# Fitting an antibody to the polar loops of RBM26

A protein surface made mostly of loops and rich in polar side chains is a hard place to bind. Water already suits those groups well, so a binder has to make up for the hydrogen bonds it displaces. That is the problem this site on human RNA-binding protein 26 (RBM26) poses for an antibody Fv.

Target sequence: TKLELRKVPPELNNISKLNEHFSRFGTLVNLQVAYNGDPEGALIQFATYEEAKKAISSTEAVLNNRFIKVYWHRE

Starting antibody: VH: QVQLQESGAGLVKPSETLSLTCGVAGGSFSGYYWSWIRQPPGKGLEWIGEIYHSGSTNYNPSLKSRVTISVDTSKSQFSLKLSSVTAADTAVYYCARLGYDYWPSFGYFDYWGQGTLVTVSS VL: DIQMTQSPSILSASVGDRVTITCRASQSISSWLAWYQQKPGKAPTLVIYDASSLESGVPSRFSGTESGTEFTLTISSLQPDDFATYYCQQYDSYPLTFGQGTKLEIK

Folding the sequences together gives this model.
Amino acid sequence: TKLELRKVPPELNNISKLNEHFSRFGTLVNLQVAYNGDPEGALIQFATYEEAKKAISSTEAVLNNRFIKVYWHRE
Amino acid sequence: QVQLQESGAGLVKPSETLSLTCGVAGGSFSGYYWSWIRQPPGKGLEWIGEIYHSGSTNYNPSLKSRVTISVDTSKSQFSLKLSSVTAADTAVYYCARLGYDYWPSFGYFDYWGQGTLVTVSS
Amino acid sequence: DIQMTQSPSILSASVGDRVTITCRASQSISSWLAWYQQKPGKAPTLVIYDASSLESGVPSRFSGTESGTEFTLTISSLQPDDFATYYCQQYDSYPLTFGQGTKLEIK
Repeated sequence: TKLELRKVPPELNNISKLNEHFSRFGTLVNLQVAYNGDPEGALIQFATYEEAKKAISSTEAVLNNRFIKVYWHRE
Repeated sequence: QVQLQESGAGLVKPSETLSLTCGVAGGSFSGYYWSWIRQPPGKGLEWIGEIYHSGSTNYNPSLKSRVTISVDTSKSQFSLKLSSVTAADTAVYYCARLGYDYWPSFGYFDYWGQGTLVTVSS
Repeated sequence: DIQMTQSPSILSASVGDRVTITCRASQSISSWLAWYQQKPGKAPTLVIYDASSLESGVPSRFSGTESGTEFTLTISSLQPDDFATYYCQQYDSYPLTFGQGTKLEIK
């Protein structure tokens, strides 16, 4: 249910911007910027696996930046 | 197989607007980023910008004030306008598709048009 | 902007030679680098992506390696079809940038 972002430009790595993009895919239950001490990292948690799967399967660039990486969060 | 074809006027006068269209056939238009890249004669490649089928764009900062890229998804076409051209804008212009690779990233170009020379001359 | 510097600018070689072309990034770009081949009057074609992955249909004599910010394209045994100009391109960040090119020509 959790997705991890990497390489988010710091000026875009804020709750408002990330919520705007990811709320299209479902209900967000957790959103952390600068995740794990990485100023370019973020954690996105959806209410359901299906919502998270829809988000990670999208070909639309996160925050209109194709270099932002989206991964399934481990652990 | 995806095929890209540039079209538009090959001669443009200084200070006018360069206008090109890329038609896409043989594949899906939606779900991809589409780019314009140019190459002055005998020189290297310069990325101009890109567009997603939704209309979202990213432009090279060096050209951003003069460039507009637009899309017509119903025709599977995207276009380039470059305003206020000078002789420095003389180049072969290519359209290209960004290859999709969810991980590690989107960024390389898997299909290219044949290119069209645009000459800026009085 | 990330500068990509290729060397050499021109490389003269004979069929059968092992040749290497290098590309240096002005900062770390991880493995986000592609190599293209371009023949006169034609569009570039993809050879290598993600620094070392061979594109489908490209002969196995082509290979790519990386070390730090230096990337190398190798052709193990040069064939007549390989005489062309080669470009590297980074896709770590905007704007996308290309090396200035290496022209590989027949000796």

HC and LC mark the antibody's heavy and light chains, each numbered sequentially, and the CDRs are its binding loops. Each trial makes script-chosen replacements in the parent sequence, meaning the best design so far. All structures and binding effects here are computed, not measured.

## Trial 1: HC Asp101Ser, Trp103Leu and Phe106Trp

The CDR-H3 replacements HC Asp101Ser, Trp103Leu and Phe106Trp leave predicted binding as poor as it was. They remove a charge, shrink one aromatic side chain to an aliphatic one and enlarge another. Neither the starting antibody nor this variant can be placed reliably on the target.

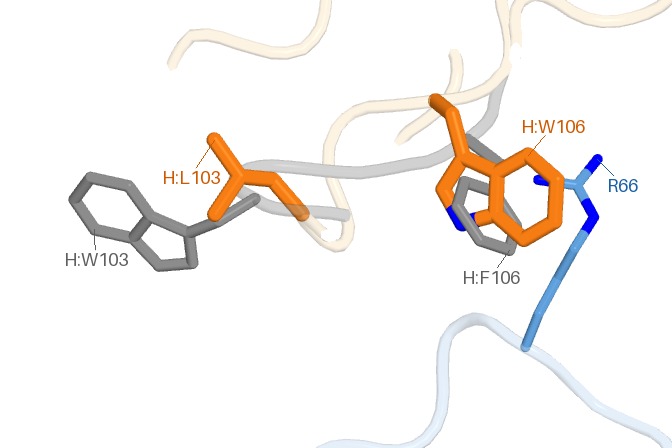
HC Phe106Trp and Trp103Leu near target Arg66, with the old binder laid onto the new pose; old side chains are gray, new ones orange and target residues blue. Each close-up shows one of several predicted models, with close polar atoms joined by dashes; the text goes by what most predictions agree on, which may be fewer bonds.

## Trial 2: HC Asp101Ser, Trp103Phe and Phe106Trp

When HC Asp101Ser, Trp103Phe and Phe106Trp are introduced, the modelled complex is no better. Keeping a ring at HC 103 does no more than leucine does. The placement remains uncertain, and the starting antibody remains the parent sequence.

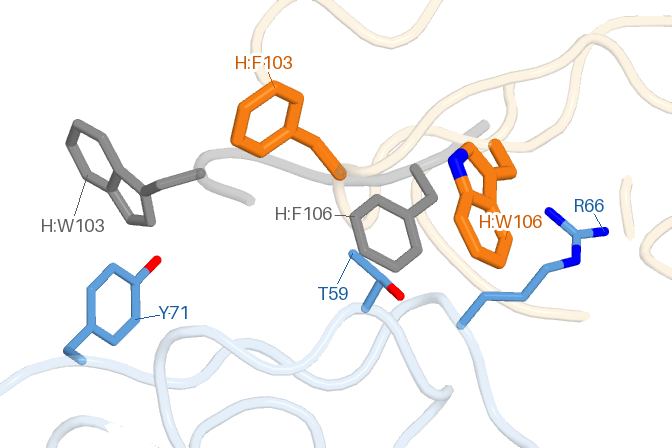
HC Phe106Trp and Trp103Phe with target Thr59, Arg66 and Tyr71.

## Trial 3: HC Glu50Asp, Tyr52Ser and Tyr100Ser

Applied to the parent sequence, HC Glu50Asp, Tyr52Ser and Tyr100Ser are predicted to be binding-neutral. Shortening an acid in CDR-H2 and removing rings from CDR-H2 and CDR-H3 yields no clear binding mode, so the set is dropped.

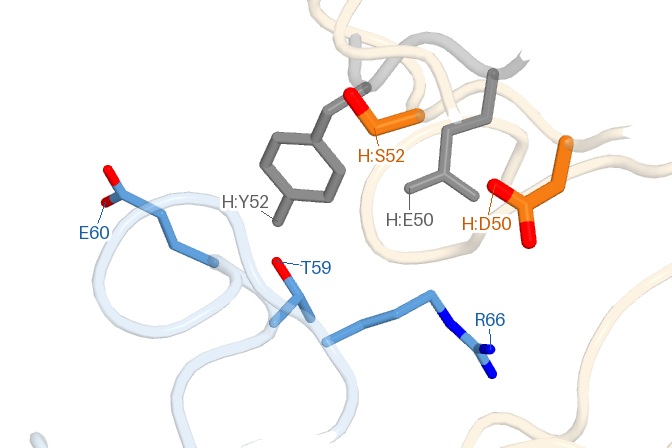
HC Tyr52Ser and Glu50Asp with target Thr59, Glu60 and Arg66.

## Trial 4: HC Ser54Arg, Asp101Ser, Trp103Phe and Phe106Trp

HC Ser54Arg in CDR-H2, with HC Asp101Ser, Trp103Phe and Phe106Trp in CDR-H3, slightly strengthens predicted binding. Only the arginine separates this design from trial 2, so it appears to supply the small gain, though there are no trustworthy contacts to say how. All four replacements enter the parent sequence.

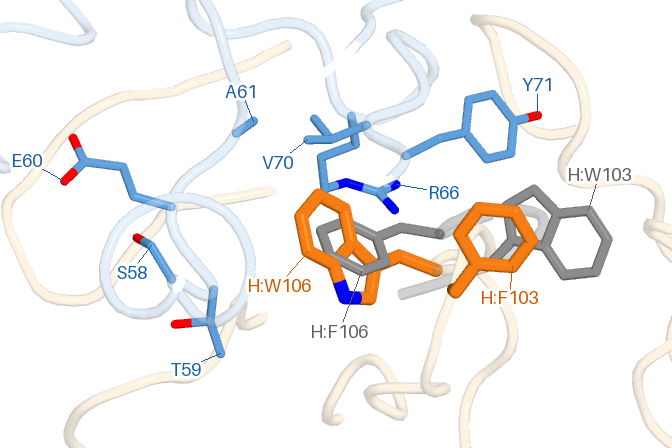
HC Phe106Trp and Trp103Phe among target residues including Thr59, Glu60, Arg66 and Tyr71.

## Trial 5: HC Ser105Glu

With HC Ser105Glu introduced, the computed complex is about as weak as before. An added negative charge in CDR-H3 is not enough by itself to settle the antibody on the target, and it is not kept.

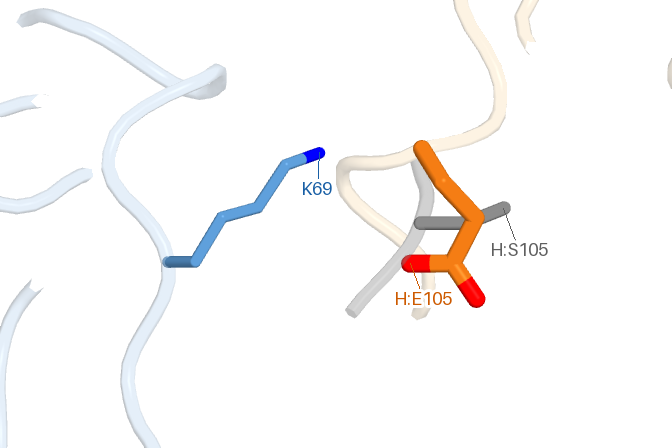
HC Ser105Glu with target Lys69.

## Trial 6: HC Arg54Ser and LC Asp50Glu

Applied to the parent sequence, HC Arg54Ser and LC Asp50Glu are roughly neutral for predicted binding. One removes the CDR-H2 arginine and the other lengthens an acid in CDR-L2. The pose is still unresolved, and the parent sequence stands.

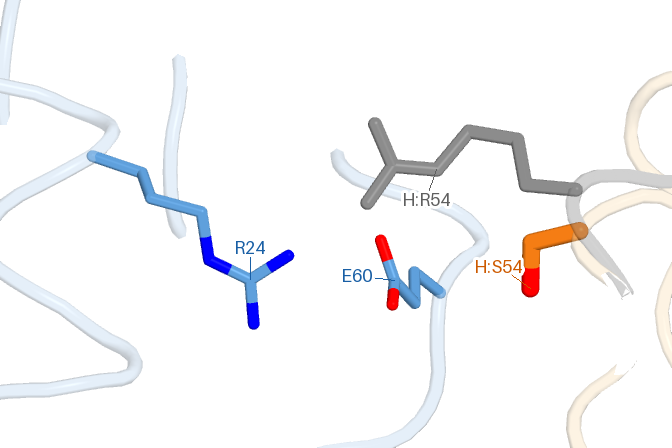
HC Arg54Ser with target Arg24 and Glu60.

## Trial 7: HC Arg54Ser, Tyr108Ala and Tyr111Ile

The heavy-chain replacements Arg54Ser, Tyr108Ala and Tyr111Ile weaken predicted binding and are discarded. The tyrosines may help support the shape of CDR-H3, but neither design offers a dependable pose against which to check that idea.

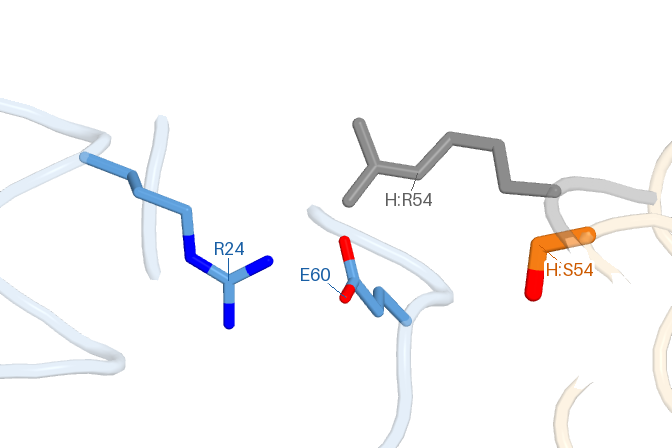
HC Arg54Ser in this variant, shown with target Arg24 and Glu60.

## Trial 8: HC Leu98Gly and Ser105Asp

When HC Leu98Gly and Ser105Asp are introduced, the predicted complex is tighter, and for the first time it has a well-defined pose. In CDR-H3, the backbone of HC Gly98 hydrogen-bonds to target Arg66, while HC Asp105 forms a salt bridge with target Lys69.

Removing the leucine side chain plausibly lets the target's arginine reach the backbone, in an arrangement where the acid can meet the lysine. That would fit trial 5, where an acid makes little difference with HC Leu98 still present. Neither replacement is tested alone, however, so they share the credit. Both are carried forward.

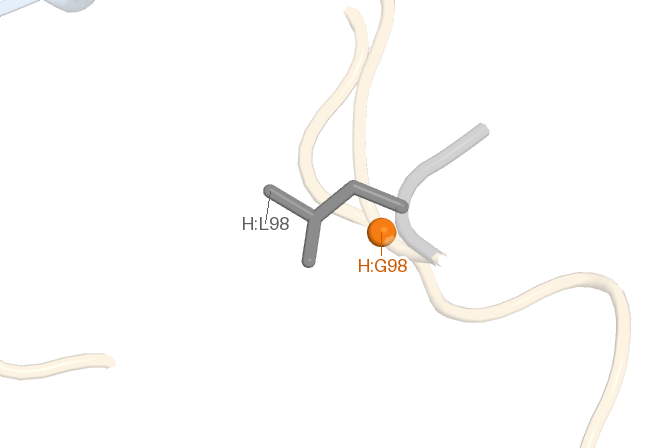
HC Leu98Gly, with the old binder laid onto the new pose and no target residue close enough to draw.

## Trial 9: HC Glu50Tyr, LC Tyr91Phe and LC Tyr94Asp

HC Glu50Tyr in CDR-H2, with LC Tyr91Phe and Tyr94Asp in CDR-L3, greatly weakens predicted binding. In the parent sequence, HC Glu50 makes a salt bridge with target Arg66, LC Tyr94 rests against target Asn65 and Phe67, and LC Tyr91 just grazes that phenylalanine. The variant loses its defined pose and is rejected. Removing a charge partner and swapping a packing ring for a carboxylate are both likely causes.

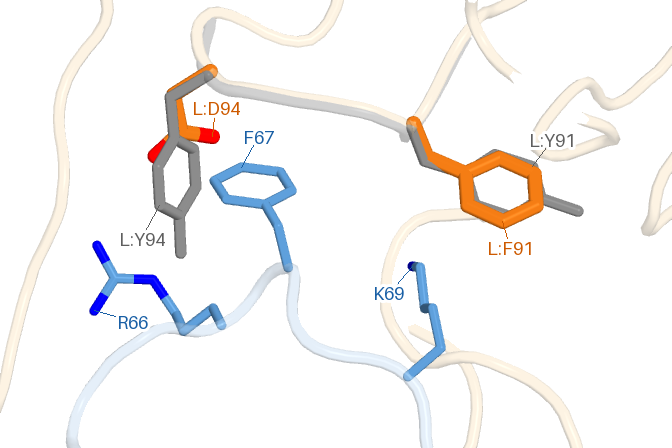
LC Tyr94Asp and Tyr91Phe with target Arg66, Phe67 and Lys69, the old binder overlaid on the new pose.

## Trial 10: HC Arg54Ser, Gly98Glu and Asp105Ser

Applied to the parent sequence, HC Arg54Ser, Gly98Glu and Asp105Ser strongly disfavor modelled binding. HC Arg54 has no lasting target contact to lose, so suspicion falls on the others. Serine cannot keep the salt bridge to target Lys69, and glutamate, despite its complementary charge, may obstruct target Arg66's approach to the backbone. The placement becomes uncertain again, and nothing is kept.

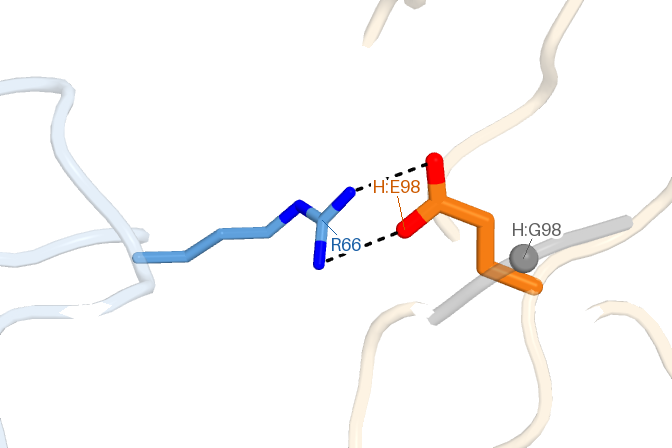
HC Gly98Glu with target Arg66, the old binder overlaid on the new pose.

## Trial 11: HC Arg54Ser, HC Asp105Glu and LC Ser93Arg

HC Arg54Ser and Asp105Glu, with LC Ser93Arg in CDR-L3, slightly strengthen predicted binding. Where LC Ser93 only brushes target Phe67, the longer, positive arginine reaches target Glu40 to form a salt bridge. HC Glu105 preserves the pairing with target Lys69, and HC 54 has no steady partner before or after.

The new bridge may explain the gain, perhaps partly offset by a lost hydrogen bond from HC Ser56 to target Asn64. This design becomes the parent sequence.

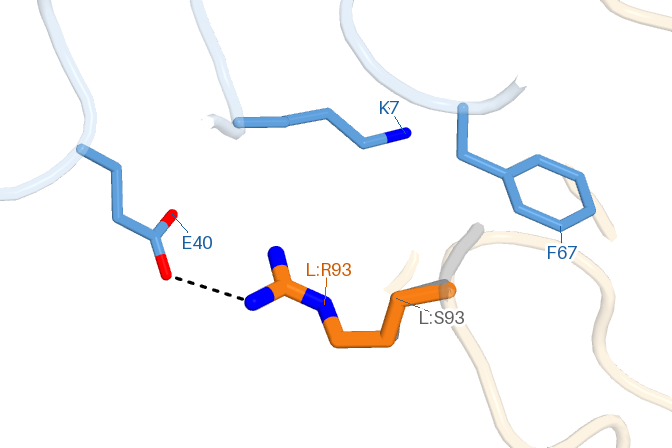
LC Ser93Arg with target Lys7, Glu40 and Phe67.

## Trial 12: HC Trp106Thr and LC Ser30Asp

When HC Trp106Thr and LC Ser30Asp are introduced, the complex is predicted to be about as tight. Threonine keeps the tryptophan's hydrogen bond to target Arg66, which uses the antibody's backbone. In CDR-L1, LC Asp30 gains a salt bridge with target Lys7, where serine had no stable contact.

Losses elsewhere seem to cancel that gain. HC Glu105 lets go of target Lys69, LC Asp92 loses its backbone hydrogen bond to target Lys7, and that lysine now lies near the like-charged LC Arg93. The parent sequence stays.

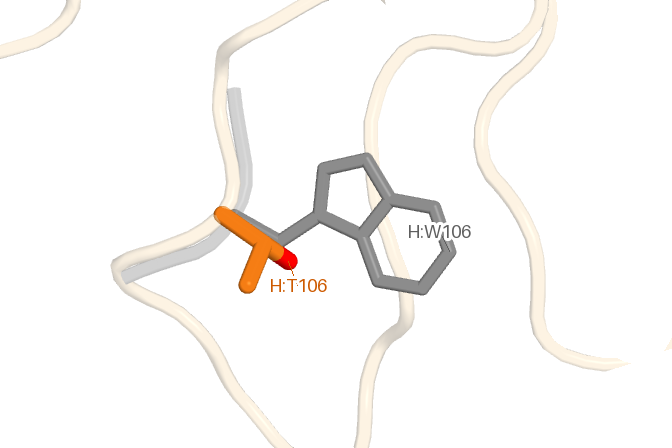
HC Trp106Thr, with no target residue near enough to draw.

## Trial 13: HC Tyr100Phe and Pro104Thr

Applied to the parent sequence, HC Tyr100Phe and Pro104Thr disfavor computed binding. Neither ring at HC 100 holds a contact with the target. HC Pro104 only skims target Arg66 and Lys69, whereas threonine hydrogen-bonds to the lysine, but the bond from HC Gly98 to target Arg66 disappears. Proline's rigidity may hold CDR-H3 in the shape that bond requires. The pair is dropped.

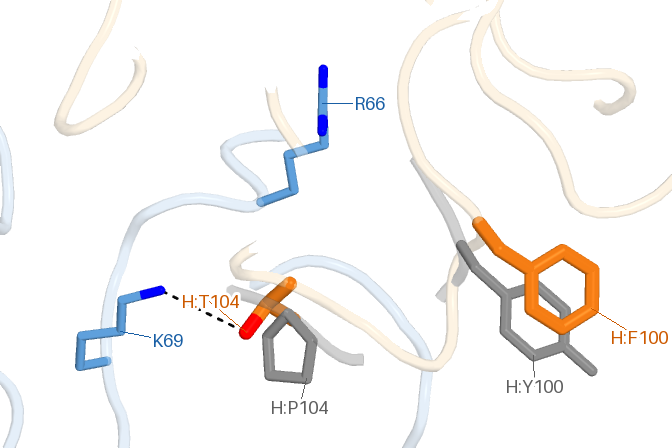
HC Pro104Thr and Tyr100Phe with target Arg66 and Lys69.

## Trial 14: HC Asn58Ala and LC Tyr91Ile

HC Asn58Ala in CDR-H2 and LC Tyr91Ile in CDR-L3 sharply weaken predicted binding, leaving no reliable pose. Alanine cannot reproduce the asparagine's hydrogen bond to the backbone of target Asn64. LC Tyr91 has only glancing contact with target Phe67, but its ring may brace neighboring loops. Either loss could be responsible, and neither replacement is kept.

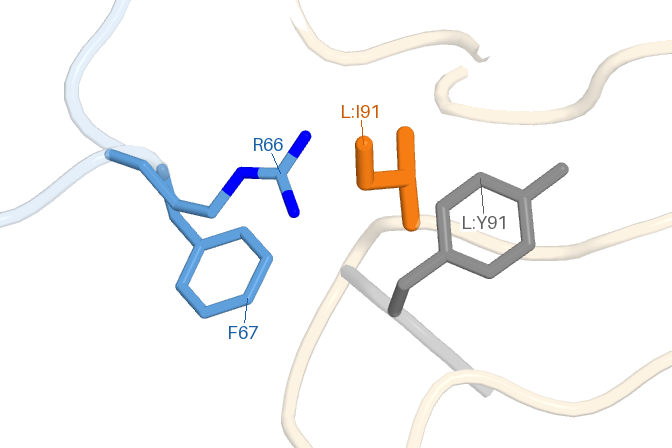
LC Tyr91Ile with target Arg66 and Phe67.

## Trial 15: HC Gly31Asn and Ser101Tyr

When HC Gly31Asn and Ser101Tyr are introduced, the modelled complex is weaker. HC 31, in CDR-H1, makes no steady target contact either way. HC Ser101 hardly meets target Thr59, while tyrosine both packs against it and hydrogen-bonds to it. HC Pro104 also gains packing and a backbone hydrogen bond with target Arg66, and HC Glu105 presses against target Lys69.

HC Tyr102 does lose its packing with target Thr59, but the contacts do not readily explain the decline. The variant is set aside.

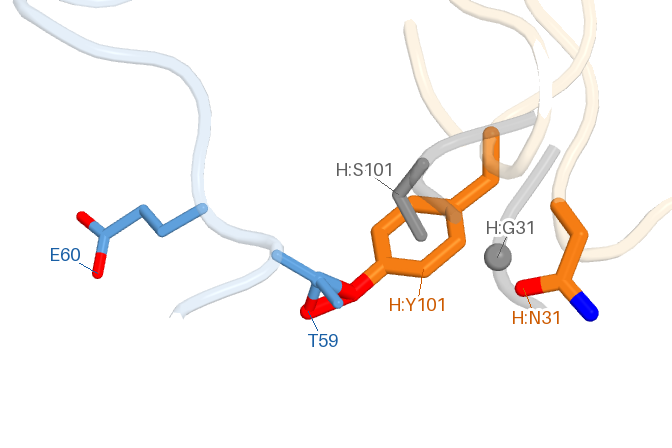
HC Ser101Tyr and Gly31Asn with target Thr59 and Glu60.

## What RBM26 wants from a binder

The best design overall comes from trial 11: VH: QVQLQESGAGLVKPSETLSLTCGVAGGSFSGYYWSWIRQPPGKGLEWIGEIYHSGSTNYNPSLKSRVTISVDTSKSQFSLKLSSVTAADTAVYYCARGGYSYFPEWGYFDYWGQGTLVTVSS VL: DIQMTQSPSILSASVGDRVTITCRASQSISSWLAWYQQKPGKAPTLVIYDASSLESGVPSRFSGTESGTEFTLTISSLQPDDFATYYCQQYDRYPLTFGQGTKLEIK

It carries HC Leu98Gly, Asp101Ser, Trp103Phe, Ser105Glu and Phe106Trp, plus LC Ser93Arg. Its predicted binding is far better than the starting antibody's, although the modelled interface is still weak.

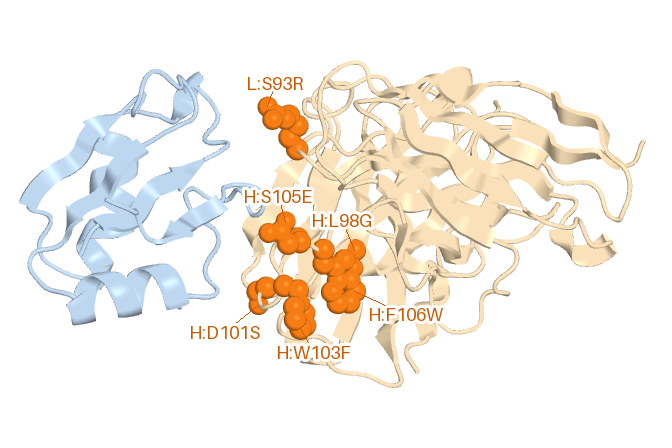
The final complex, with the target pale blue, the antibody pale orange and side chains that differ from the start as orange spheres.

The predictions favor an interface centered on target Arg66, with an acid at HC 50, a tyrosine ring at HC 33, and backbone hydrogen bonds from HC 98 and 106. Designs with glycine at HC 98 fare best, while HC 106 keeps its bond as either tryptophan or threonine.

Around that center, they favor complementary charges: aspartate or glutamate at HC 105 for target Lys69, aspartate at LC 92 for target Lys7, and arginine at LC 93 for target Glu40. HC Thr57 and Asn58 hydrogen-bond to target Asn64. Aromatic and nonpolar side chains provide the packing, with LC Tyr94 and Leu96 against target Phe67 and HC Tyr102 against target Thr59.

The warnings come from grouped replacements, so each is tentative. The predictions discourage bulk at HC 98, replacing HC Glu50, Asn58 or Pro104, and stripping the rings from LC Tyr91 and Tyr94 or HC Tyr108 and Tyr111. They also suggest judging any new contact by what it displaces, since an added salt bridge or hydrogen bond can leave predicted binding unchanged or weaker.